# Fitting a minibinder to a GreA/GreB family elongation factor

How can a small helical protein cover exposed hydrophobic side chains while accommodating the charges among them? This site on a GreA/GreB family elongation factor from Catalimonadaceae poses that problem, mixing aliphatic and aromatic residues with acidic and basic ones.

Target sequence: MSKKIVVTERDYDLISKFVNYNPHNLSSYSYSRLVEELKEANIVSGDKIPEGVIGLNSEVTLYENTLGKEIKITLVVPSKVNPKNNKISIFSPLGVALIGYHEGDSVEWEVHGTVRQYKVLQVINSGHKE

Starting binder, 65 residues: MSIQELTKEIERLLIELQKMGEGEELATRYLKLAINFAGPEQEKEYKKELEEILKAAEKALKEAQ

Folding the sequences together gives this model.
Amino acid sequence: MSKKIVVTERDYDLISKFVNYNPHNLSSYSYSRLVEELKEANIVSGDKIPEGVIGLNSEVTLYENTLGKEIKITLVVPSKVNPKNNKISIFSPLGVALIGYHEGDSVEWEVHGTVRQYKVLQVINSGHKE
Amino acid sequence: MSIQELTKEIERLLIELQKMGEGEELATRYLKLAINFAGPEQEKEYKKELEEILKAAEKALKEAQ
């Protein structure tokens, strides 16, 4: 069975609207996968993101399987994107692939026809206490 | 070379460099390029950056051998 992603009502609304109005930023693979994940999503009430769940403003440590390297990112709204500090848009290919996943999950995502596999090592959601 | 071909060759070279204890900065640069990709408007720049990384990786491997 496919793992269901977990999203807050706010993040669900943001992503759903983006998908409906801005599909051109995603490949056919990423778009189809995101649509299926949103259909099966476990939507939690309120804006408070559960511990270990990836959402807007999450700091995420990823392990890239091919080179065995860790890399840290922060998911932000487009106006706060900063590539030098790995602040990436939640609507980027990697951003949409990560939303709703949890610490310990393996995530696949695609850039330019290449599917990449990352493991989620750590999620820090500042301001959320569970 | 296509972006897919560039990607496969860069990863092959970075893995070889890693076995020799080399290429850490190139591997970081490569991974940051992918995670910061924001959409199709950046495709030409993305490909150009991959070509530069490929050349640097080839040079590094030649010098390490």
């Amino acid at each position: 069975m496919s793992k269901k992603i977990v999203v807050t009502e706010r993040d669900y609304d943001l992503i759903s609207k983006f998908v409906n109005y801005n599909p051109h930023n995603l490949s056919s693979y990423s778009y189809s996968r995101l649509v299926e994940e949103l259909k099966e999503a476990n939507i939690v009430s309120g804006d408070k993101i559960p511990e270990g769940v990836i959402g807007l403003n999450s700091e995420v440590t990823l392990y890239e399987n091919t080179l065995g390297k860790e890399i840290k990112i922060t998911l932000v709204v487009p106006s706060k994107v900063n590539p030098k500090n790995n602040k990436i848009s939640i609507f980027s290919p990697l951003g949409v692939a990560l939303i709703g996943y949890h610490e310990g999950d393996s995530v696949e995502w695609e850039v330019h026809g290449t599917v990449r596999q990352y493991k989620v090592l750590q999620v820090i959601n500042s301001g959320h206490k569970e | 070379m296509s972006i897919q071909e560039l990607t496969k060759e860069i990863e092959r070279l970075l893995i070889e460099l890693q076995k020799m204890g080399e290429g850490e900065e190139l591997a970081t640069r490569y991974l940051k390029l992918a995670i910061n990709f924001a959409g199709p408007e950046q495709e030409k720049e993305y490909k150009k950056e991959l070509e530069e990384i490929l050349k640097a990786a080839e040079k590094a491997l030649k010098e390490a051998q």

The target's strands present I71, I88, W109 and V111 along with charged E64, K69 and R116, while its loops add L67 and H112. All structures and binding effects here are computed predictions, not experimental measurements. Each mutant carries one replacement in the binder and is compared with the working design, the best one up to that point.

## A27V

Q: Briefly, what does A27V do to binding?

A: It has no real predicted effect. Alanine on the binder's second helix rests against target K69. The larger valine also reaches target L67, and binder L31 picks up target I71, but the extra contact brings no clear advantage. Alanine stays.

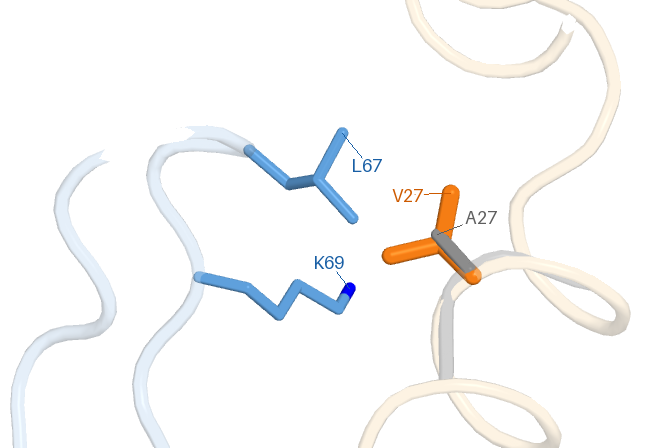
A27V beside target L67 and K69, with the old side chain gray, the new one orange and target residues blue. In every panel, a dashed line is a polar contact in that particular model; the text follows the consensus of the predictions, so the two can differ.

## E43A

Q: I'm deciding whether to order the E43A mutant. Does it bind better or worse than the working design?

A: Much worse, by prediction. Glutamate on the third helix lies against target H112 and may help hold that loop. The alanine mutant cannot be placed reliably on the target, so this explanation is uncertain. E43 is kept.

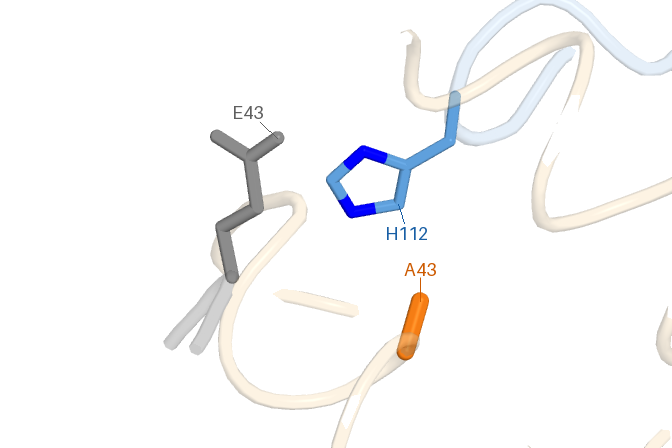
E43A near target H112, with the mutant laid onto the earlier design's pose.

## A38E

Q: Does the A38E mutant gain or lose affinity?

A: Neither; predicted affinity is about the same. This binder loop alanine only grazes target P93. Glutamate extends toward target V81, S89 and S92 as well, but all these contacts are faint, so its charge probably remains in water. The replacement is not adopted.

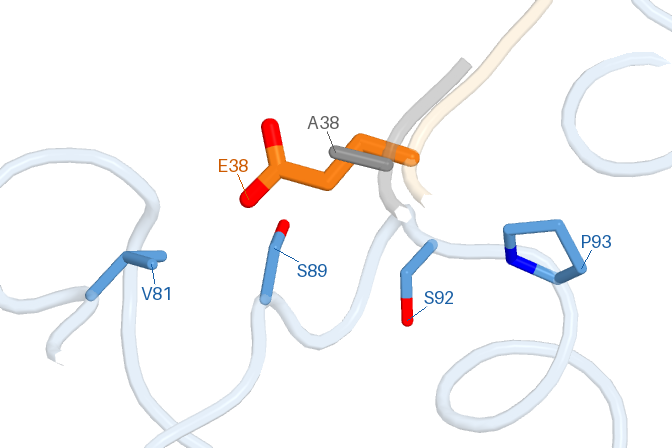
A38E with target V81, S89, S92 and P93.

## E24D

Q: What does E24D do to the binder's affinity?

A: Nothing meaningful; modelled affinity holds steady. Aspartate is one carbon shorter but preserves the salt bridge from the second helix to target K69, suggesting that either acid can serve. Binder L31 and K32 gain contact with target I71 and N86 respectively, while binder I35 leaves target Y118. Glutamate remains.

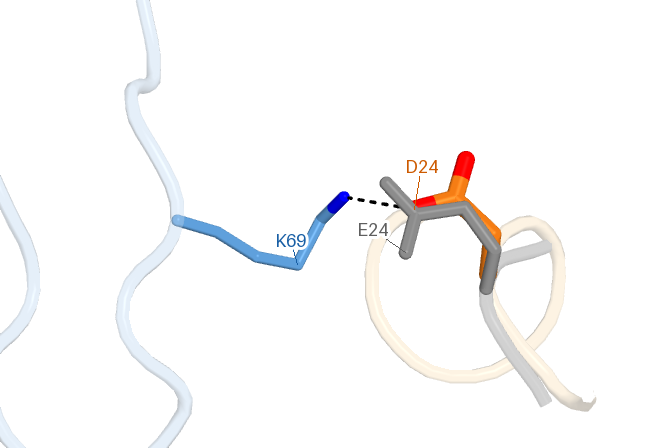
E24D with target K69.

## T28E

Q: True or false: T28E costs the binder some binding?

A: False; binding is predicted to be retained. Threonine on the second helix just brushes target K69, whereas glutamate packs against it, and binder L31 gains target I71. No salt bridge appears despite the opposite charges. The working design keeps threonine.

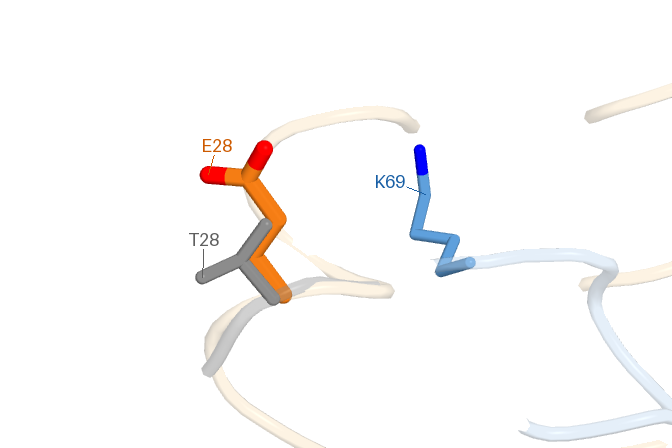
T28E with target K69.

## N36F

Q: In short, how does N36F affect binding?

A: It improves predicted binding. Asparagine at the end of the second helix contacts target P83 alone, while phenylalanine spans P83, N86 and I88. The broad, nonpolar ring plausibly suits the proline and isoleucine surfaces better than a small amide does.

Elsewhere, binder Y30 and L31 gain packing against target R116 and I71, and binder K32 hydrogen-bonds to target N86. Binder I35 and F37 lose contact with target Y118 and V111. N36F enters the working design.

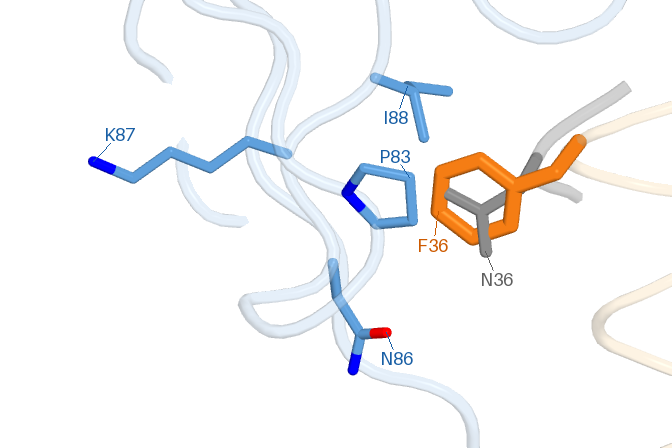
N36F with target P83, N86, K87 and I88.

## Q4K

Q: If I order the Q4K mutant, should I expect better or worse binding?

A: Neither; it is expected to be about the same. In the working design, this first-helix glutamine only skims target H112, G113 and T114. Lysine skims the last two and finds no partner for its charge. Q4 stays.

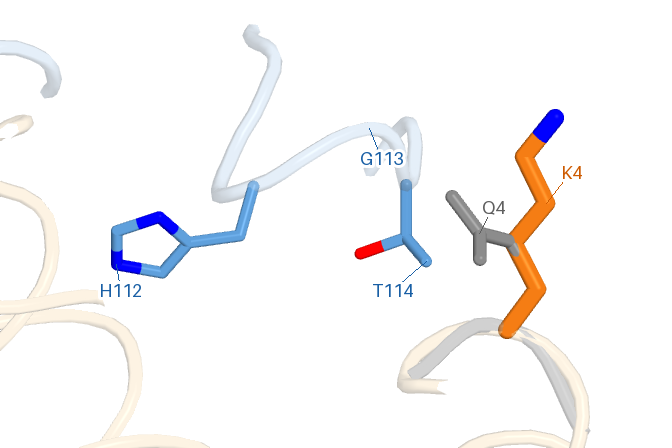
Q4K with target H112, G113 and T114.

## A34I

Q: Can you tell me whether A34I gains or loses affinity?

A: It gains predicted affinity. Alanine on the second helix already meets target V111 and R116. Isoleucine keeps both and reaches target W109, probably filling hydrophobic space beside the indole ring. Although binder Y30 loses its packing against R116, A34I joins N36F in the working design.

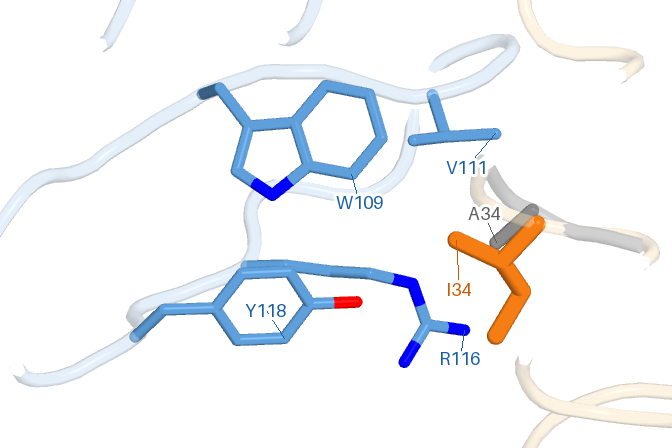
A34I with target W109, V111, R116 and Y118.

## Q4P

Q: What happens to affinity with Q4P?

A: Computed affinity falls. Glutamine lightly touches target G113 and T114, whereas proline sits against target H112. Since lysine is tolerated here, the cost may lie in the backbone: proline restricts its geometry and lacks an amide hydrogen, which could disturb the first helix. Glutamine is retained.

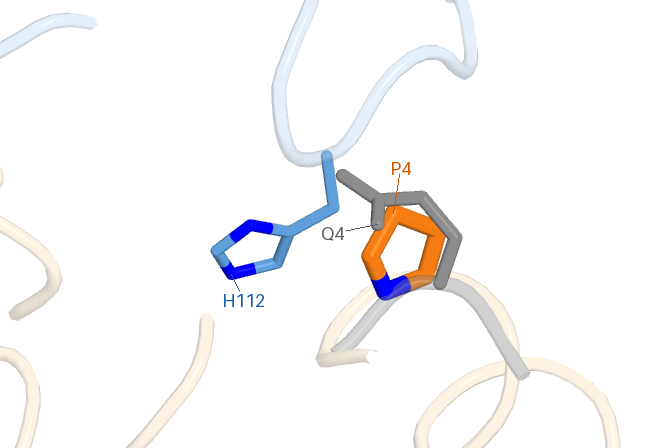
Q4P near target H112, with the old binder laid onto the new pose.

## K32Q

Q: True or false: K32Q gives up some binding?

A: True; the predicted loss is large. Lysine on the second helix now has only glancing contact with target P83, K84 and N86. Glutamine hydrogen-bonds to N86, and binder F37 and Y46 gain contacts around target H112. However, binder Y30 loses both its packing with target L67 and its hydrogen bond to target R116. These mixed changes do not readily explain so large a drop. K32 stays.

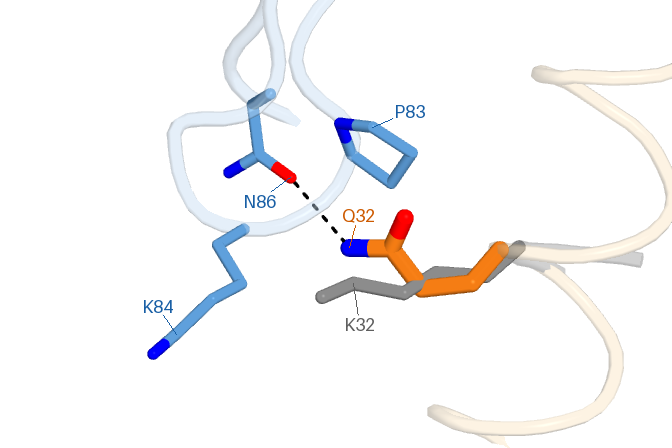
K32Q with target P83, K84 and N86.

## Y30H

Q: Briefly, what does Y30H mean for binding?

A: No appreciable change is predicted. Tyrosine on the second helix leans on target L67 and hydrogen-bonds to target R116. The shorter histidine scarcely reaches L67 and lacks that bond, so these tyrosine contacts appear dispensable on their own. The working design is unchanged.

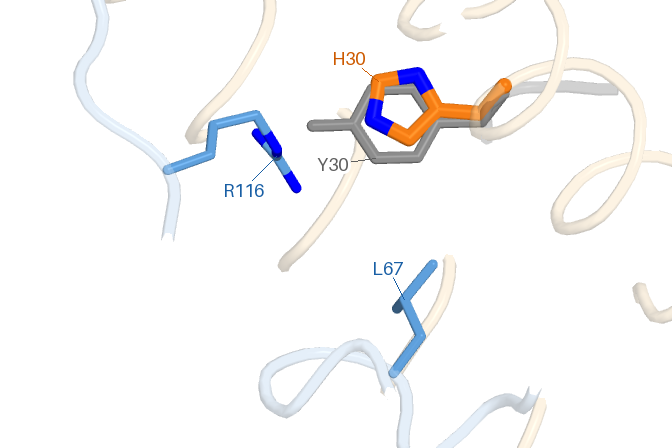
Y30H with target L67 and R116.

## E11R

Q: I'm considering the E11R mutant. Does it bind better or worse than the working design?

A: Worse; predicted binding drops. Glutamate on the first helix forms a salt bridge with target R116, although it also lies near the target's acidic E64. Arginine keeps the contact with target T66 but puts a positive charge beside R116. Trading that attraction for repulsion likely outweighs any relief near E64, and E11 is kept.

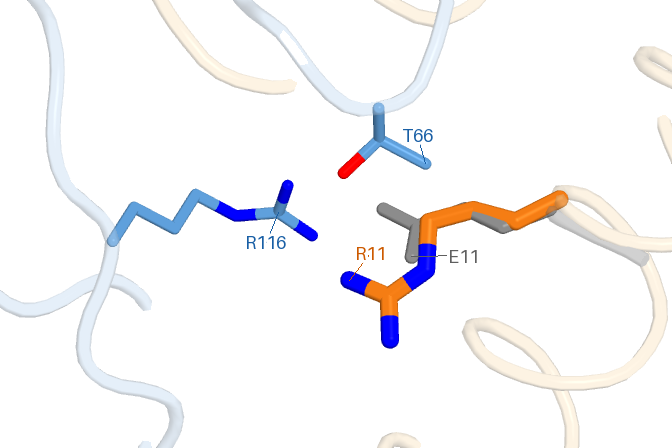
E11R with target T66 and R116.

## I34V

Q: Does the I34V mutant gain or lose affinity?

A: It loses a great deal of predicted affinity. Valine, one carbon smaller, still meets target W109 and R116 but no longer V111. Binder F37 picks up V111 yet loses its backbone hydrogen bond to target H112, and binder E11 leaves target T66. Underfilling this spot may unsettle the wider interface. Isoleucine stays.

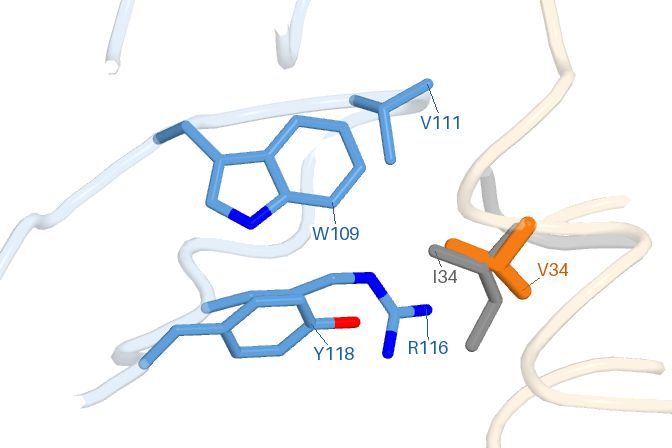
I34V with target W109, V111, R116 and Y118.

## I34L

Q: What does I34L do to affinity?

A: It sharply lowers modelled affinity. Leucine matches isoleucine in size but branches farther from the backbone, and packing against target W109, V111 and R116 dwindles to marginal contact. Binder Y30 also loses target L67. Together with the alanine and valine results, this suggests that the site selects for shape as well as hydrophobic bulk. I34 remains.

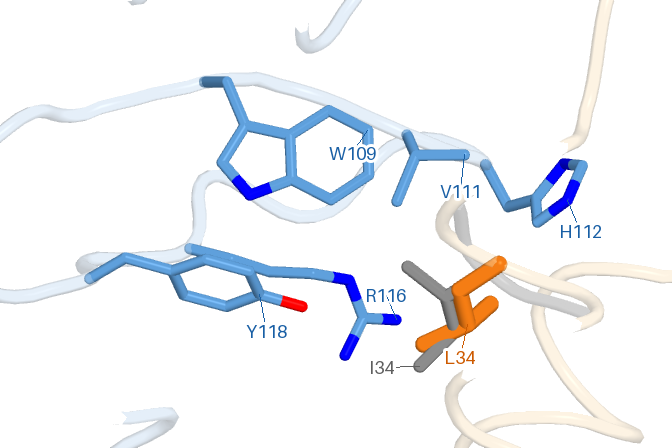
I34L with target W109, V111, H112, R116 and Y118.

## I35T

Q: True or false: I35T weakens binding?

A: True; much binding is predicted to be lost. Isoleucine on the second helix nestles against target I71 and L94. Threonine keeps I71 and hydrogen-bonds to target Y118 but loses L94, while binder L31 loses target L67. The new polar bond apparently cannot repay the lost hydrophobic packing. I35 is kept.

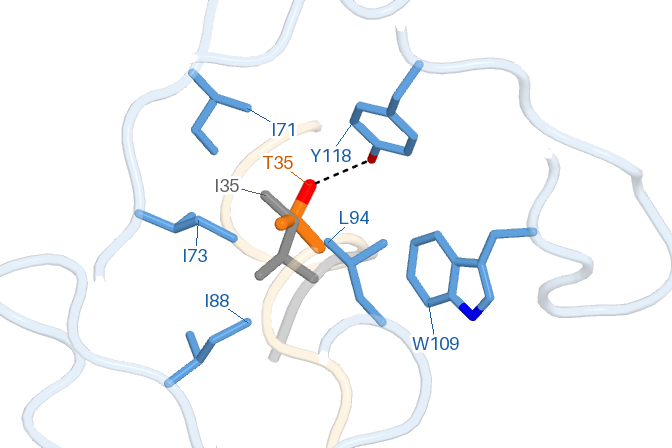
I35T with target I71, I73, I88, L94, W109 and Y118.

## L31E

Q: In brief, how does L31E affect binding?

A: It severely impairs predicted binding. Leucine on the second helix fits among target E64, L67, K69 and I71. Glutamate gains a salt bridge to target R116 and a hydrogen bond to target Y118, but gives up L67 and K69, and the binder shifts on the target. Placing an acid near E64, where a hydrophobic group sat, probably costs more than those bonds return. Leucine stays.

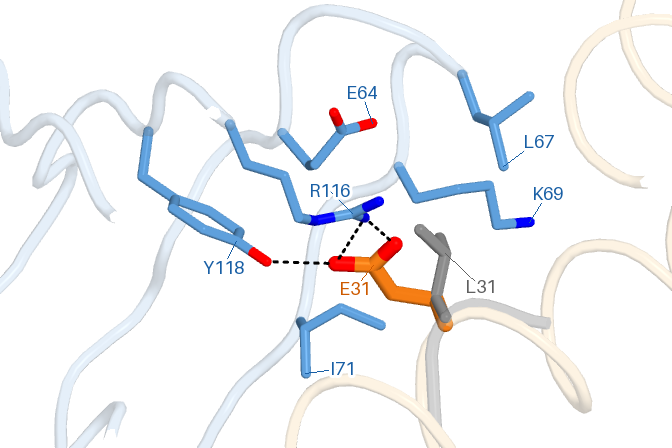
L31E with target E64, L67, K69, I71, R116 and Y118.

## L31F

Q: Before I order the L31F mutant, does it bind better or worse than the working design?

A: Far worse, according to the prediction. Phenylalanine retains target E64 and L67 but loses K69 and I71. Binder A27 also leaves K69, although binder T28 gains a hydrogen bond to it. The rigid ring seems to fit this space poorly despite being hydrophobic. L31 is retained.

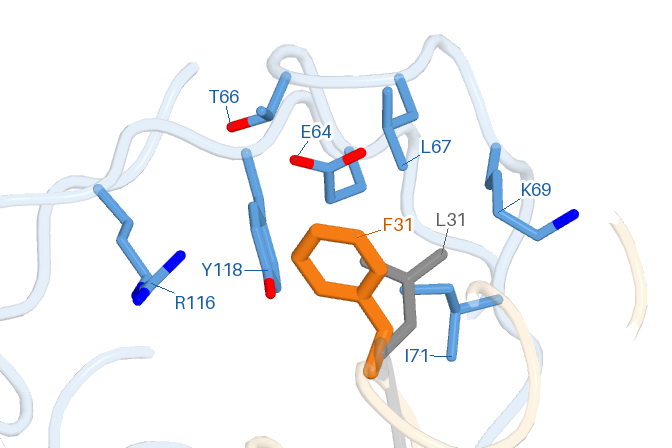
L31F with target E64, T66, L67, K69, I71, R116 and Y118.

## The final design: N36F and A34I

The best design carries N36F and A34I. It is predicted to bind far better than the starting binder, and its interface is modelled with confidence.

Final sequence: MSIQELTKEIERLLIELQKMGEGEELATRYLKLIIFFAGPEQEKEYKKELEEILKAAEKALKEAQ

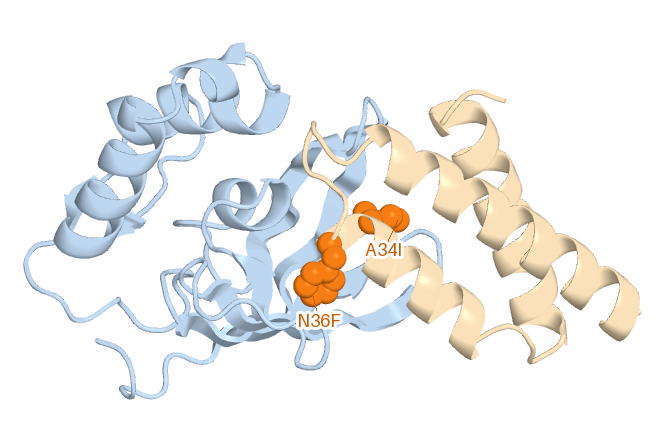
The final complex, with the target pale blue, the binder pale orange and the N36F and A34I side chains as orange spheres.

## What does this target want from a binder?

The predictions favor a closely fitted hydrophobic face on the binder's second helix. That means leucine at 31 against target L67, K69 and I71, isoleucine at 34 against target W109 and V111, isoleucine at 35 against target I71 and L94, and phenylalanine at 36 over target P83 and I88.

Around that face, they favor keeping binder E11 opposite target R116, binder E43 beside target H112, and binder K32, though the reasons for the last two are unclear. Binder positions 4, 24, 27, 28, 30 and 38 each tolerate a replacement without a clear gain.

They argue against proline at 4, arginine at 11, an acid or aromatic ring at 31, a smaller or differently branched side chain at 34, and a small polar one at 35. In these models, a new hydrogen bond or salt bridge does not make up for disrupted hydrophobic packing.